Minibinder variants against ribosomal RNA small subunit methyltransferase I

The binder covered a patch of bacterial ribosomal RNA small subunit methyltransferase I formed by two helices and a loop near the N-terminus. The helices presented mostly alanine, leucine and proline, with an arginine at one end, and the loop carried aspartate, proline and threonine.

Target sequence: MTPADRSAEQDGEAATDPTDRARLLVVSTPIGNLGDLSARAREALQGADLVVCADTRRTGRLLEALGVDRPLLSLHEHNERSRLPRLLADLAAGRRLALVSDAGTPLLSDPGFLLVRAAAAAGVRVEPVPGASALLAALVVSGLPPQPFTFLGFPPPKRGRRLRLLQQSAELGHTLVLYESPHRLLATLGDCEEVFGKERLAVVARELTKLHEEVVRGALGELRAQFEERAARGSLKGEFVLLLASADFSRRAGS

Starting minibinder, 65 residues: QNYTRLERKAIRFLDAGIEIAREATEADKEEAIGYFESIRNIFFPRGQGKSLIRVLEALIEYVKQ

Folding the sequences together gives this model.
């Protein structure tokens, strides 16, 4: 073998390290307003070899609205472990994966933690593409202390587990942030009233970034009564962020 | 032992695969085997790195049982 042949082999081996090209892009998407999609998020989705998402139908509609035609693969609680080997192999081969949730910032109340953890451990470049988060949007407009805060996601559907979570969280002295659906909001407000008391200051934010965005602030008992009335009229719609003040802040503000 | 930069990266993916295989159910065995086969083919397409290839092949056989 000539010296030139050995040089070409060395260059070829360096050029065949696939992990230098691999990316796991953690991409934030809008929570209700397409104007919140960043240019970097669009570029990440357009350039991905595969878009990994919780619901291929919902993400497919977003990609269609953006004029993006890329392969989709679902990743949710029931298939993340079984799909992890395939996704890691894709990264090992140098592929670019874009991880999105149904809305907002991935991993917050969504699967994908195992993938991010495994990719990072394998030395794959994991990059955030920042953007909308209902958690942060609600927090910064709430009028409650923005720190310290504890994000609890969607509370457990079983009341006993939900009550234990709320009771444990009350001991932190933090602003608490929860996500809720219209179908569970009243039950969660009732459990919050039981744990925190009717005078605890709270905030219900609904439909953030959308036409009918609303932020309702007040004592928990009053908020519960108001939303019970709305549900009786059939007007309880959308997605909700519930925030609860700490006991200490609530006492000071109420004085 | 002196591993090349590429071999060190392969070891990190091998370690990730060991965690996957340790937690694999019977239904997940084929995916774990396919993973180790993919890592072998990606990092050692010409058969170089014989000691790491033997480790990968032993892991495949372990998962098969």
């Amino acid at each position: 073998m000539t010296p030139a042949d050995r040089s070409a082999e060395q260059d070829g081996e360096a050029a065949t390290d696939p992990t230098d090209r691999a990316r796991l892009l953690v991409v934030s998407t809008p929570i209700g307003n397409l104007g919140d999609l960043s240019a970097r998020a669009r570029e990440a989705l357009q350039g991905a070899d595969l878009v990994v998402c919780a619901d291929t139908r919902r993400t497919g509609r977003l990609l269609e609205a953006l004029g993006v035609d890329r392969p989709l693969l679902s990743l949710h609680e029931h298939n993340e472990r079984s799909r992890l080997p395939r996704l890691l192999a894709d990264l090992a081969a140098g592929r670019r994966l874009a991880l999105v949730s149904d809305a907002g910032t991935p991993l917050l109340s969504d699967p994908g933690f195992l993938l991010v953890r495994a990719a990072a451990a394998a030395g794959v470049r994991v990059e955030p593409v920042p953007g909308a988060s209902a958690l942060l949007a609600a927090l910064v407009v709430s009028g409650l202390p923005p720190q310290p805060f504890t994000f609890l996601g969607f509370p457990p559907p079983k009341r006993g587990r939900r009550l234990r979570l709320l009771q444990q969280s009350a001991e932190l002295g933090h602003t608490l942030v929860l996500y809720e659906s219209p179908h569970r909001l009243l039950a969660t407000l009732g459990d919050c009233e039981e744990v925190f008391g009717k005078e605890r200051l709270a905030v219900v934010a609904r439909e953030l970034t959308k036409l009918h965005e609303e932020v309702v602030r007040g004592a928990l008992g009053e908020l519960r009564a108001q939303f019970e009335e709305r549900a009786a009229r059939g007007s309880l719609k959308g997605e909700f962020v519930l925030l609860l003040a700490s006991a200490d802040f609530s006492r000071r503000a109420g004085s | 032992q002196n591993y090349t930069r590429l071999e060190r990266k392969a070891i990190r993916f091998l370690d990730a695969g060991i965690e996957i295989a340790r937690e694999a159910t019977e239904a997940d065995k084929e995916e774990a085997i396919g993973y180790f086969e993919s890592i072998r083919n990606i990092f050692f397409p010409r058969g170089q790195g014989k000691s790491l290839i033997r480790v990968l092949e032993a892991l495949i056989e372990y998962v098969k049982q």

All structures and outcomes here reflect how a prediction model saw the interface, and none was measured in a laboratory.

In the starting design, binder helix 1 met the target's acidic loop with Arg5, Leu6 and Lys9, laid Phe13 and Ile20 on the nonpolar surface, and paired Glu23 with target Arg81. Helix 2 added contacts through Glu31, Tyr35, Ile42 and Phe43. Each mutant was made from, and compared with, the best design up to that point, called the template.

The swap p.Ala16Val, in helix 1, gave a predicted gain. Ala16 had only grazed target Leu88, whereas valine packed against target Ala118, Ala121 and Ala122. A surface of alanines leaves room for a partner's side chain, and the two extra methyl groups probably filled some of that space. This mutant became the template.

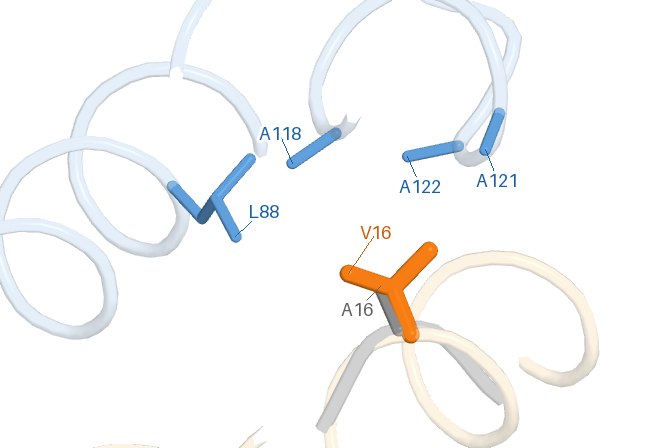
The swap p.Ala16Val, with the old side chain in gray, the new one in orange, and target Leu88, Ala118, Ala121 and Ala122 in blue. The close-ups each come from a single predicted structure, whose polar contacts are dashed; a bond that most other predictions lack is treated as absent in the text.

With p.Arg12Ile, one turn back along helix 1, the design was a poorer predicted binder. Both side chains rested on target Ala122, so the contacts did not explain the difference. Isoleucine branches right beside the backbone and may have fitted this helical site less comfortably than the flexible stem of arginine. The template kept Arg12.

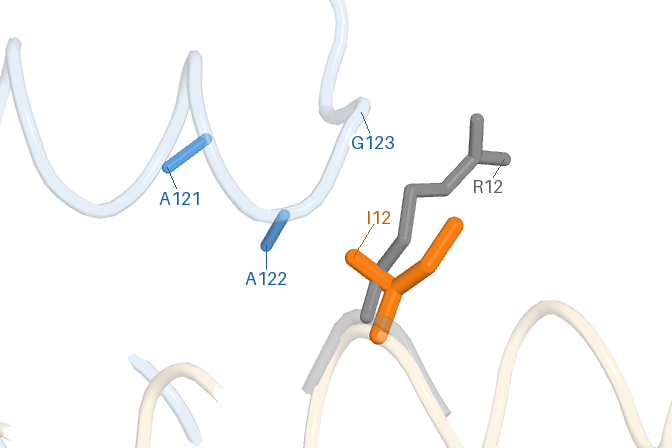
The swap p.Arg12Ile beside target Ala121, Ala122 and Gly123.

At the same position, p.Arg12Phe brought a large predicted loss. Phenylalanine also retained the contact with target Ala122, again leaving no clear cause. One possibility was that a broad, rigid ring suited this spot poorly. The swap was dropped.

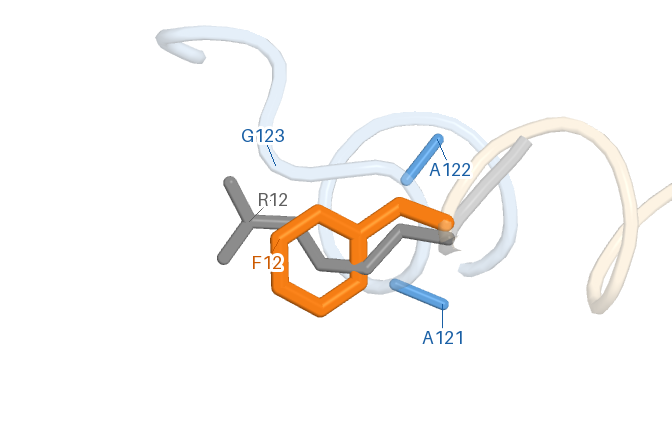
The swap p.Arg12Phe beside target Ala121, Ala122 and Gly123.

Combining p.Lys9Glu in helix 1 with p.Ile42Gln in helix 2 made a far poorer predicted binder. In the template, Lys9 had formed salt bridges with target Asp17 and Asp20 and a hydrogen bond to Thr19, while Ile42 lay against target Ala92 and Ala93. The mutant could not be placed reliably on the target, so its contacts were unknown. Glutamate would be expected to repel the aspartates, and glutamine would put a polar amide on a nonpolar patch, but the two effects could not be separated. Neither swap was kept.

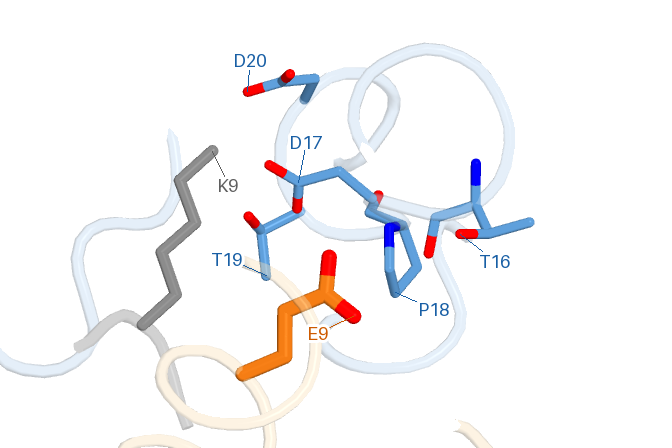
The swap p.Lys9Glu near target Asp17, Thr19 and Asp20, with the mutant laid onto the template's pose.

A pair of helix 2 swaps, p.Asp28Glu and p.Glu31Gly, produced a predicted gain. Asp28 had made only glancing contact with target Ser82. Glutamate, one methylene longer, lay along target Arg81 and formed a salt bridge with it, and binder Glu23 gained a backbone hydrogen bond to the same arginine. Gly31 meanwhile gave up most of the contact that Glu31 had made with target Pro85. The new charge pair was a plausible cause, although neither swap was tried alone. Both entered the template.

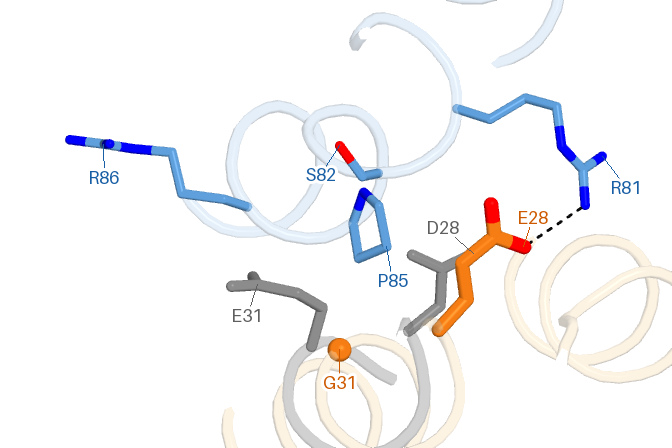
The swaps p.Asp28Glu and p.Glu31Gly with target Arg81, Ser82, Pro85 and Arg86.

The helix 2 mutant p.Phe43Ile was a much poorer predicted binder. The phenyl ring had covered Thr19 in the target's loop, but isoleucine found no lasting contact, and binder Lys9 also stopped packing against target Asp17. The shorter side chain apparently could not reach the loop, which suggested that hydrophobicity alone was not enough here. Phe43 stayed.

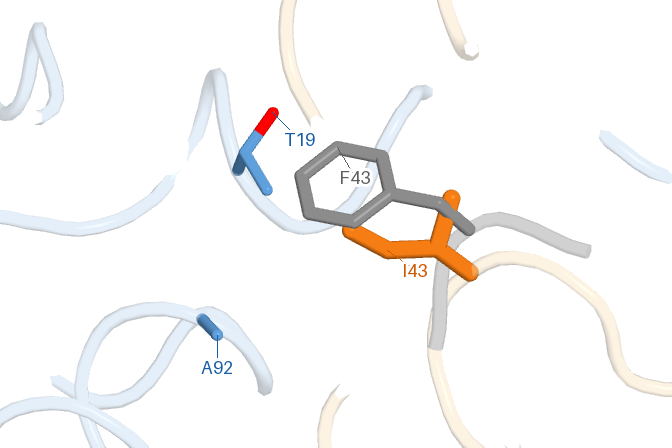
The swap p.Phe43Ile with target Thr19 and Ala92.

Together, p.Leu6Ser in helix 1 and p.Glu28Gln in helix 2 left predicted binding about the same. Serine lost the leucine's contact with target Asp17, and glutamine only brushed target Arg81 and Ser82, with no salt bridge. Elsewhere on the binder, Glu23 lost its backbone hydrogen bond, Lys9 shifted its packing from target Asp17 to Thr19, and Arg12 gained a hydrogen bond to the backbone of target Ala122. These new contacts may have compensated, or the Glu28 salt bridge may have mattered less than it seemed. The template was unchanged.

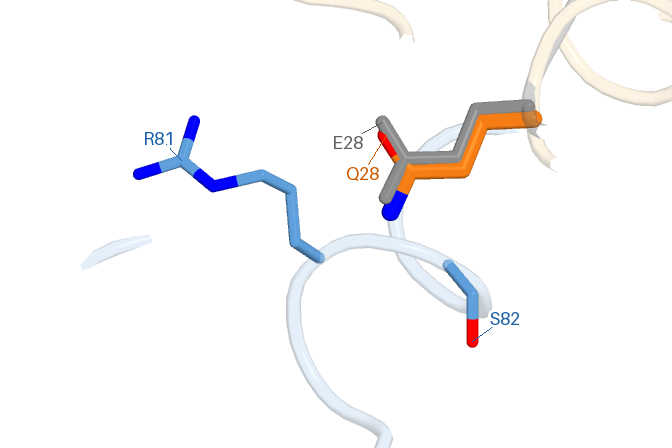
The swap p.Glu28Gln next to target Arg81 and Ser82.

In helix 3, p.Tyr62Glu was neutral for predicted binding. Neither tyrosine nor glutamate made steady contact with the target, which probably explained why so large a chemical change had so little effect. The template retained tyrosine at this step.

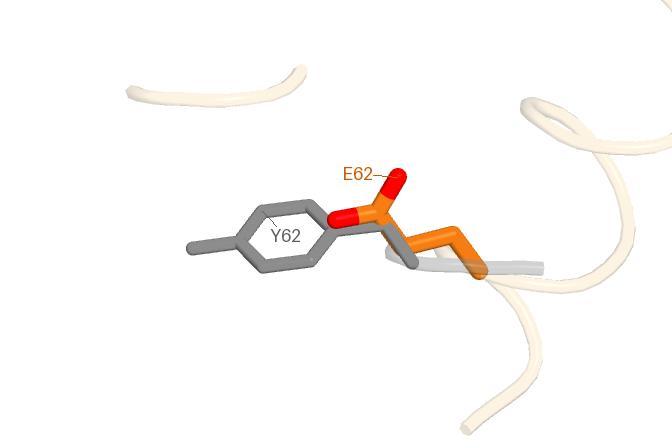
The swap p.Tyr62Glu, with no target residue close enough to be drawn.

A mutant carrying p.Arg12Leu and p.Leu14Ile in helix 1, p.Glu37Arg in helix 2 and p.Tyr62Glu in helix 3 was a better predicted binder. Of these positions, only 12 touched the target consistently. Leucine stayed against target Ala122 but lacked the hydrogen bond that arginine made, in this template, to the backbone of target Ala121. Binder Ile42 and Phe43 both gained contact with target Pro18, while Lys9 lost its salt bridge to target Asp20. Closer packing on the loop may have helped, but no single swap could be credited, and p.Tyr62Glu alone had been neutral. All four were carried forward.

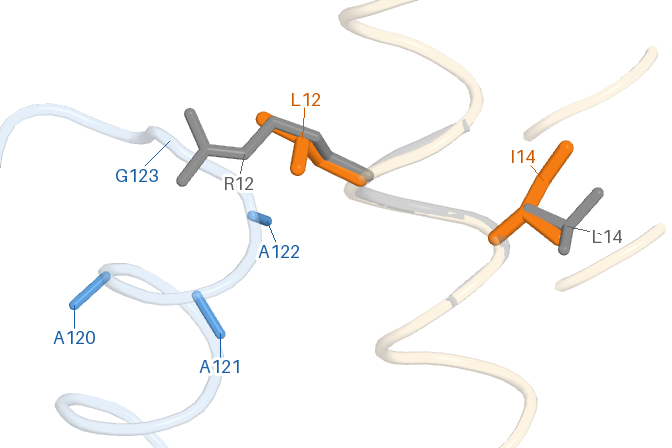
The swaps p.Arg12Leu and p.Leu14Ile with target Ala120, Ala121, Ala122 and Gly123.

Predicted binding held level when the reversal p.Leu12Arg was combined with p.Glu30Pro in helix 2 and the loop swaps p.Thr25Asn and p.Gly49Ser. Arginine recovered its hydrogen bond to the backbone of target Ala121 and still lay on Ala122. The other three positions had no steady target contact, and binder Phe13 lost touch with target Leu91. Unless the accompanying swaps masked a difference, leucine and arginine served similarly at position 12, perhaps because both lack the early branch of isoleucine and the ring of phenylalanine. None of these swaps was adopted.

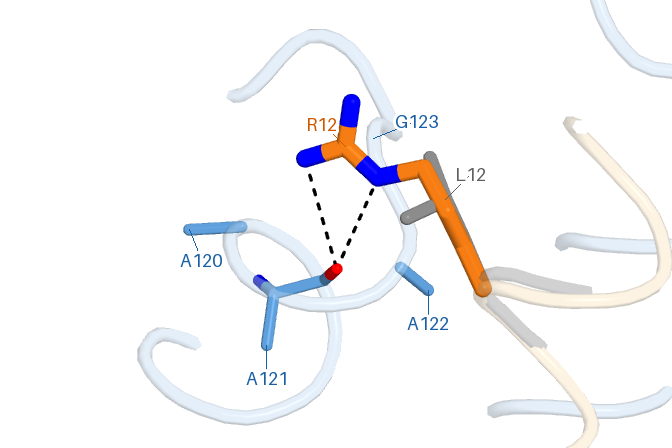
The swap p.Leu12Arg with target Ala120, Ala121, Ala122 and Gly123.

For p.Tyr35Ser, in helix 2, the result was a large predicted loss. Tyrosine had spanned Pro85, Leu88 and Ala89 on one target helix. Serine kept only Pro85 of these and added a hydrogen bond to the backbone of target Arg86. Binder Lys9, Leu12 and Phe13 picked up contacts with target Thr19, Ala121 and Leu88, respectively, yet these apparently did not make up for the broad nonpolar surface that the ring had covered. The template kept Tyr35.

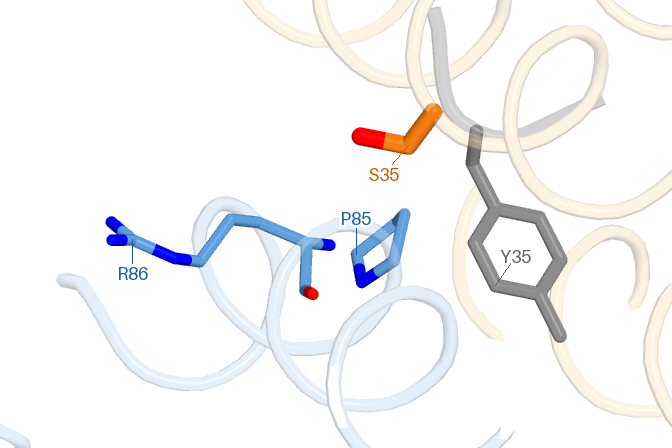
The swap p.Tyr35Ser near target Pro85 and Arg86, with the old binder laid onto the new pose.

The helix 1 swap p.Ile20Leu made no appreciable difference to predicted binding. Isoleucine had touched target Leu84, and leucine reached both Leu84 and Pro85. The site seemed to accept either shape of a medium-sized aliphatic side chain, and Ile20 remained.

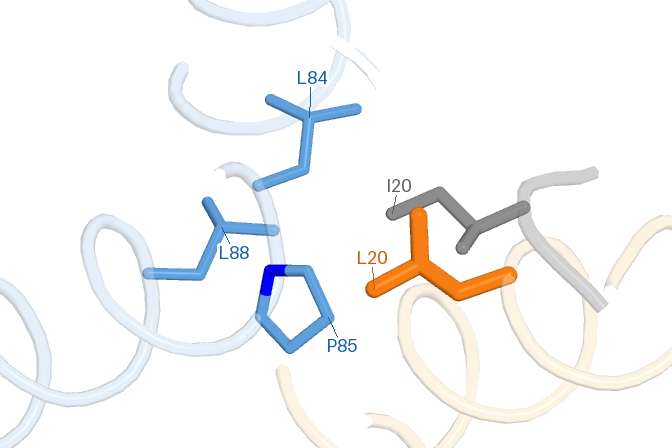
The swap p.Ile20Leu against target Leu84, Pro85 and Leu88.

Introducing p.Phe13Leu in helix 1 with p.Tyr35Leu in helix 2 gave a far poorer predicted binder. Phe13 had sat where the loop and both target helices met, touching Thr19, Leu91, Ala92, Ala122 and Val124. Leucine there reached only the two alanines, whereas Leu35 kept all the tyrosine's partners. Binder Phe43 lost target Pro18, although Arg5 and Lys9 gained salt bridges to target Asp20 and Lys9 a hydrogen bond to Thr19. The contacts pointed to an underfilled site at position 13, but a cost at position 35 could not be excluded. Both swaps were discarded.

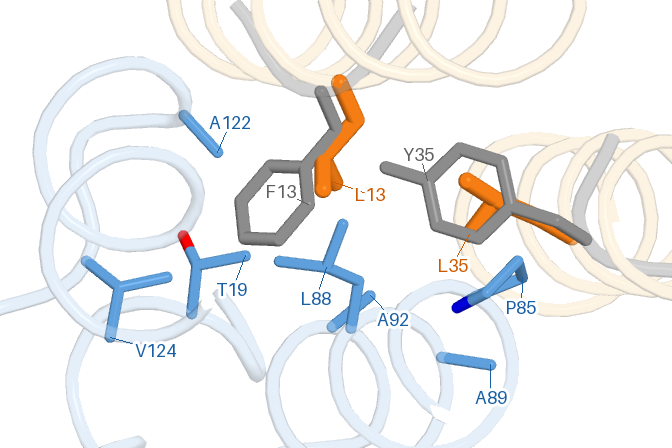
The swaps p.Phe13Leu and p.Tyr35Leu among target Thr19, Pro85, Leu88, Ala89, Ala92, Ala122 and Val124.

The loop mutant p.Gln48Asn roughly matched the template in predicted binding. Neither amide held a steady contact with the target, so shortening the side chain presumably left the interface undisturbed. Gln48 was retained.

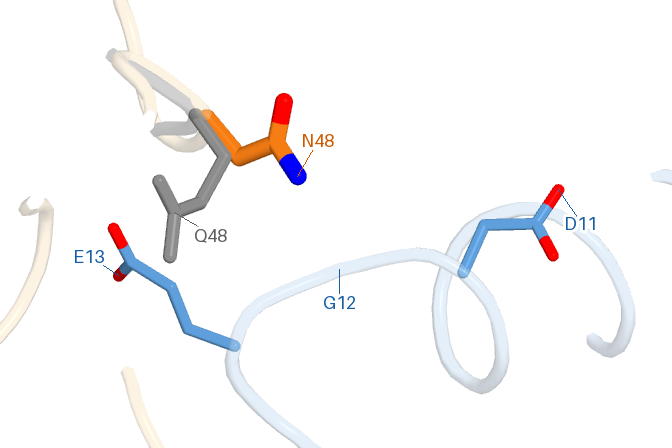
The swap p.Gln48Asn with target Asp11, Gly12 and Glu13, the old binder being laid onto the new pose.

Two helix 1 swaps, p.Lys9Tyr and p.Phe13Trp, led to a large predicted loss. Tyrosine still lay against target Asp17 but could not form the lysine's salt bridge. Tryptophan kept most of the phenylalanine's partners, added target Leu88 and hydrogen-bonded to Thr19. However, binder Ile20, Tyr35 and Phe43 lost their contacts with target Leu84, Ala89 and Pro18, respectively. The larger ring may have propped the binder away from the surface, though the missing charge could equally have been responsible. Neither swap was kept.

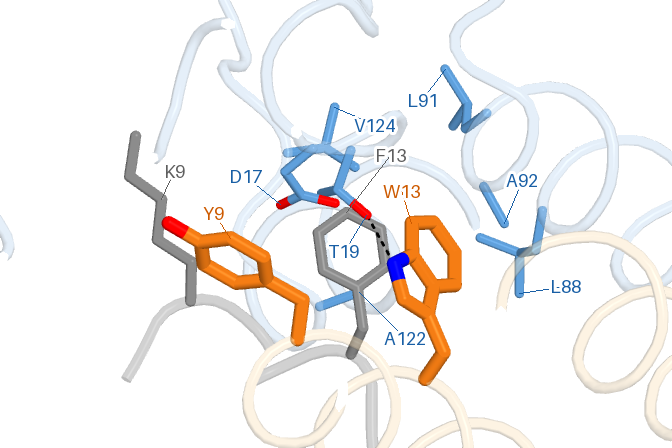
The swaps p.Phe13Trp and p.Lys9Tyr among target Asp17, Thr19, Leu88, Leu91, Ala92, Ala122 and Val124.

The best design of the series carried p.Arg12Leu, p.Leu14Ile, p.Ala16Val, p.Asp28Glu, p.Glu31Gly, p.Glu37Arg and p.Tyr62Glu. It was a far better predicted binder than the start, and its interface was modelled with confidence.

Final sequence: QNYTRLERKAILFIDVGIEIAREATEAEKEGAIGYFRSIRNIFFPRGQGKSLIRVLEALIEEVKQ

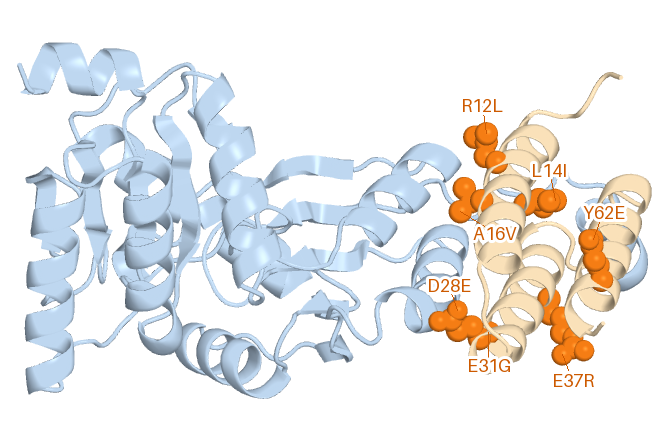
The whole final complex, with the target in pale blue, the binder in pale orange, and side chains that differ from the start as orange spheres.

For this target, the predictions favored a well-fitted nonpolar center with complementary charges at its edges. The center rested on binder Phe13 between the target's loop and helices, Tyr35 over target Pro85, Leu88 and Ala89, and Phe43 on target Pro18 and Thr19. Around these rings, valine was preferred to alanine at position 16, isoleucine or leucine served at 20, and Ile42 covered target Ala92 and Ala93. Position 12 accepted leucine or arginine, while isoleucine and especially phenylalanine were disfavored.

At the edges, the favored designs set binder Lys9 against target Asp17, and binder Glu23 and Glu28 against target Arg81, although one mutant gave up both the Glu28 charge and the Leu6 contact without predicted cost. The predictions argued against shrinking the side chain to serine at position 35 or isoleucine at 43. With less certainty, because the swaps came in pairs, they also argued against resizing Phe13, making position 42 polar, or removing the positive charge at position 9.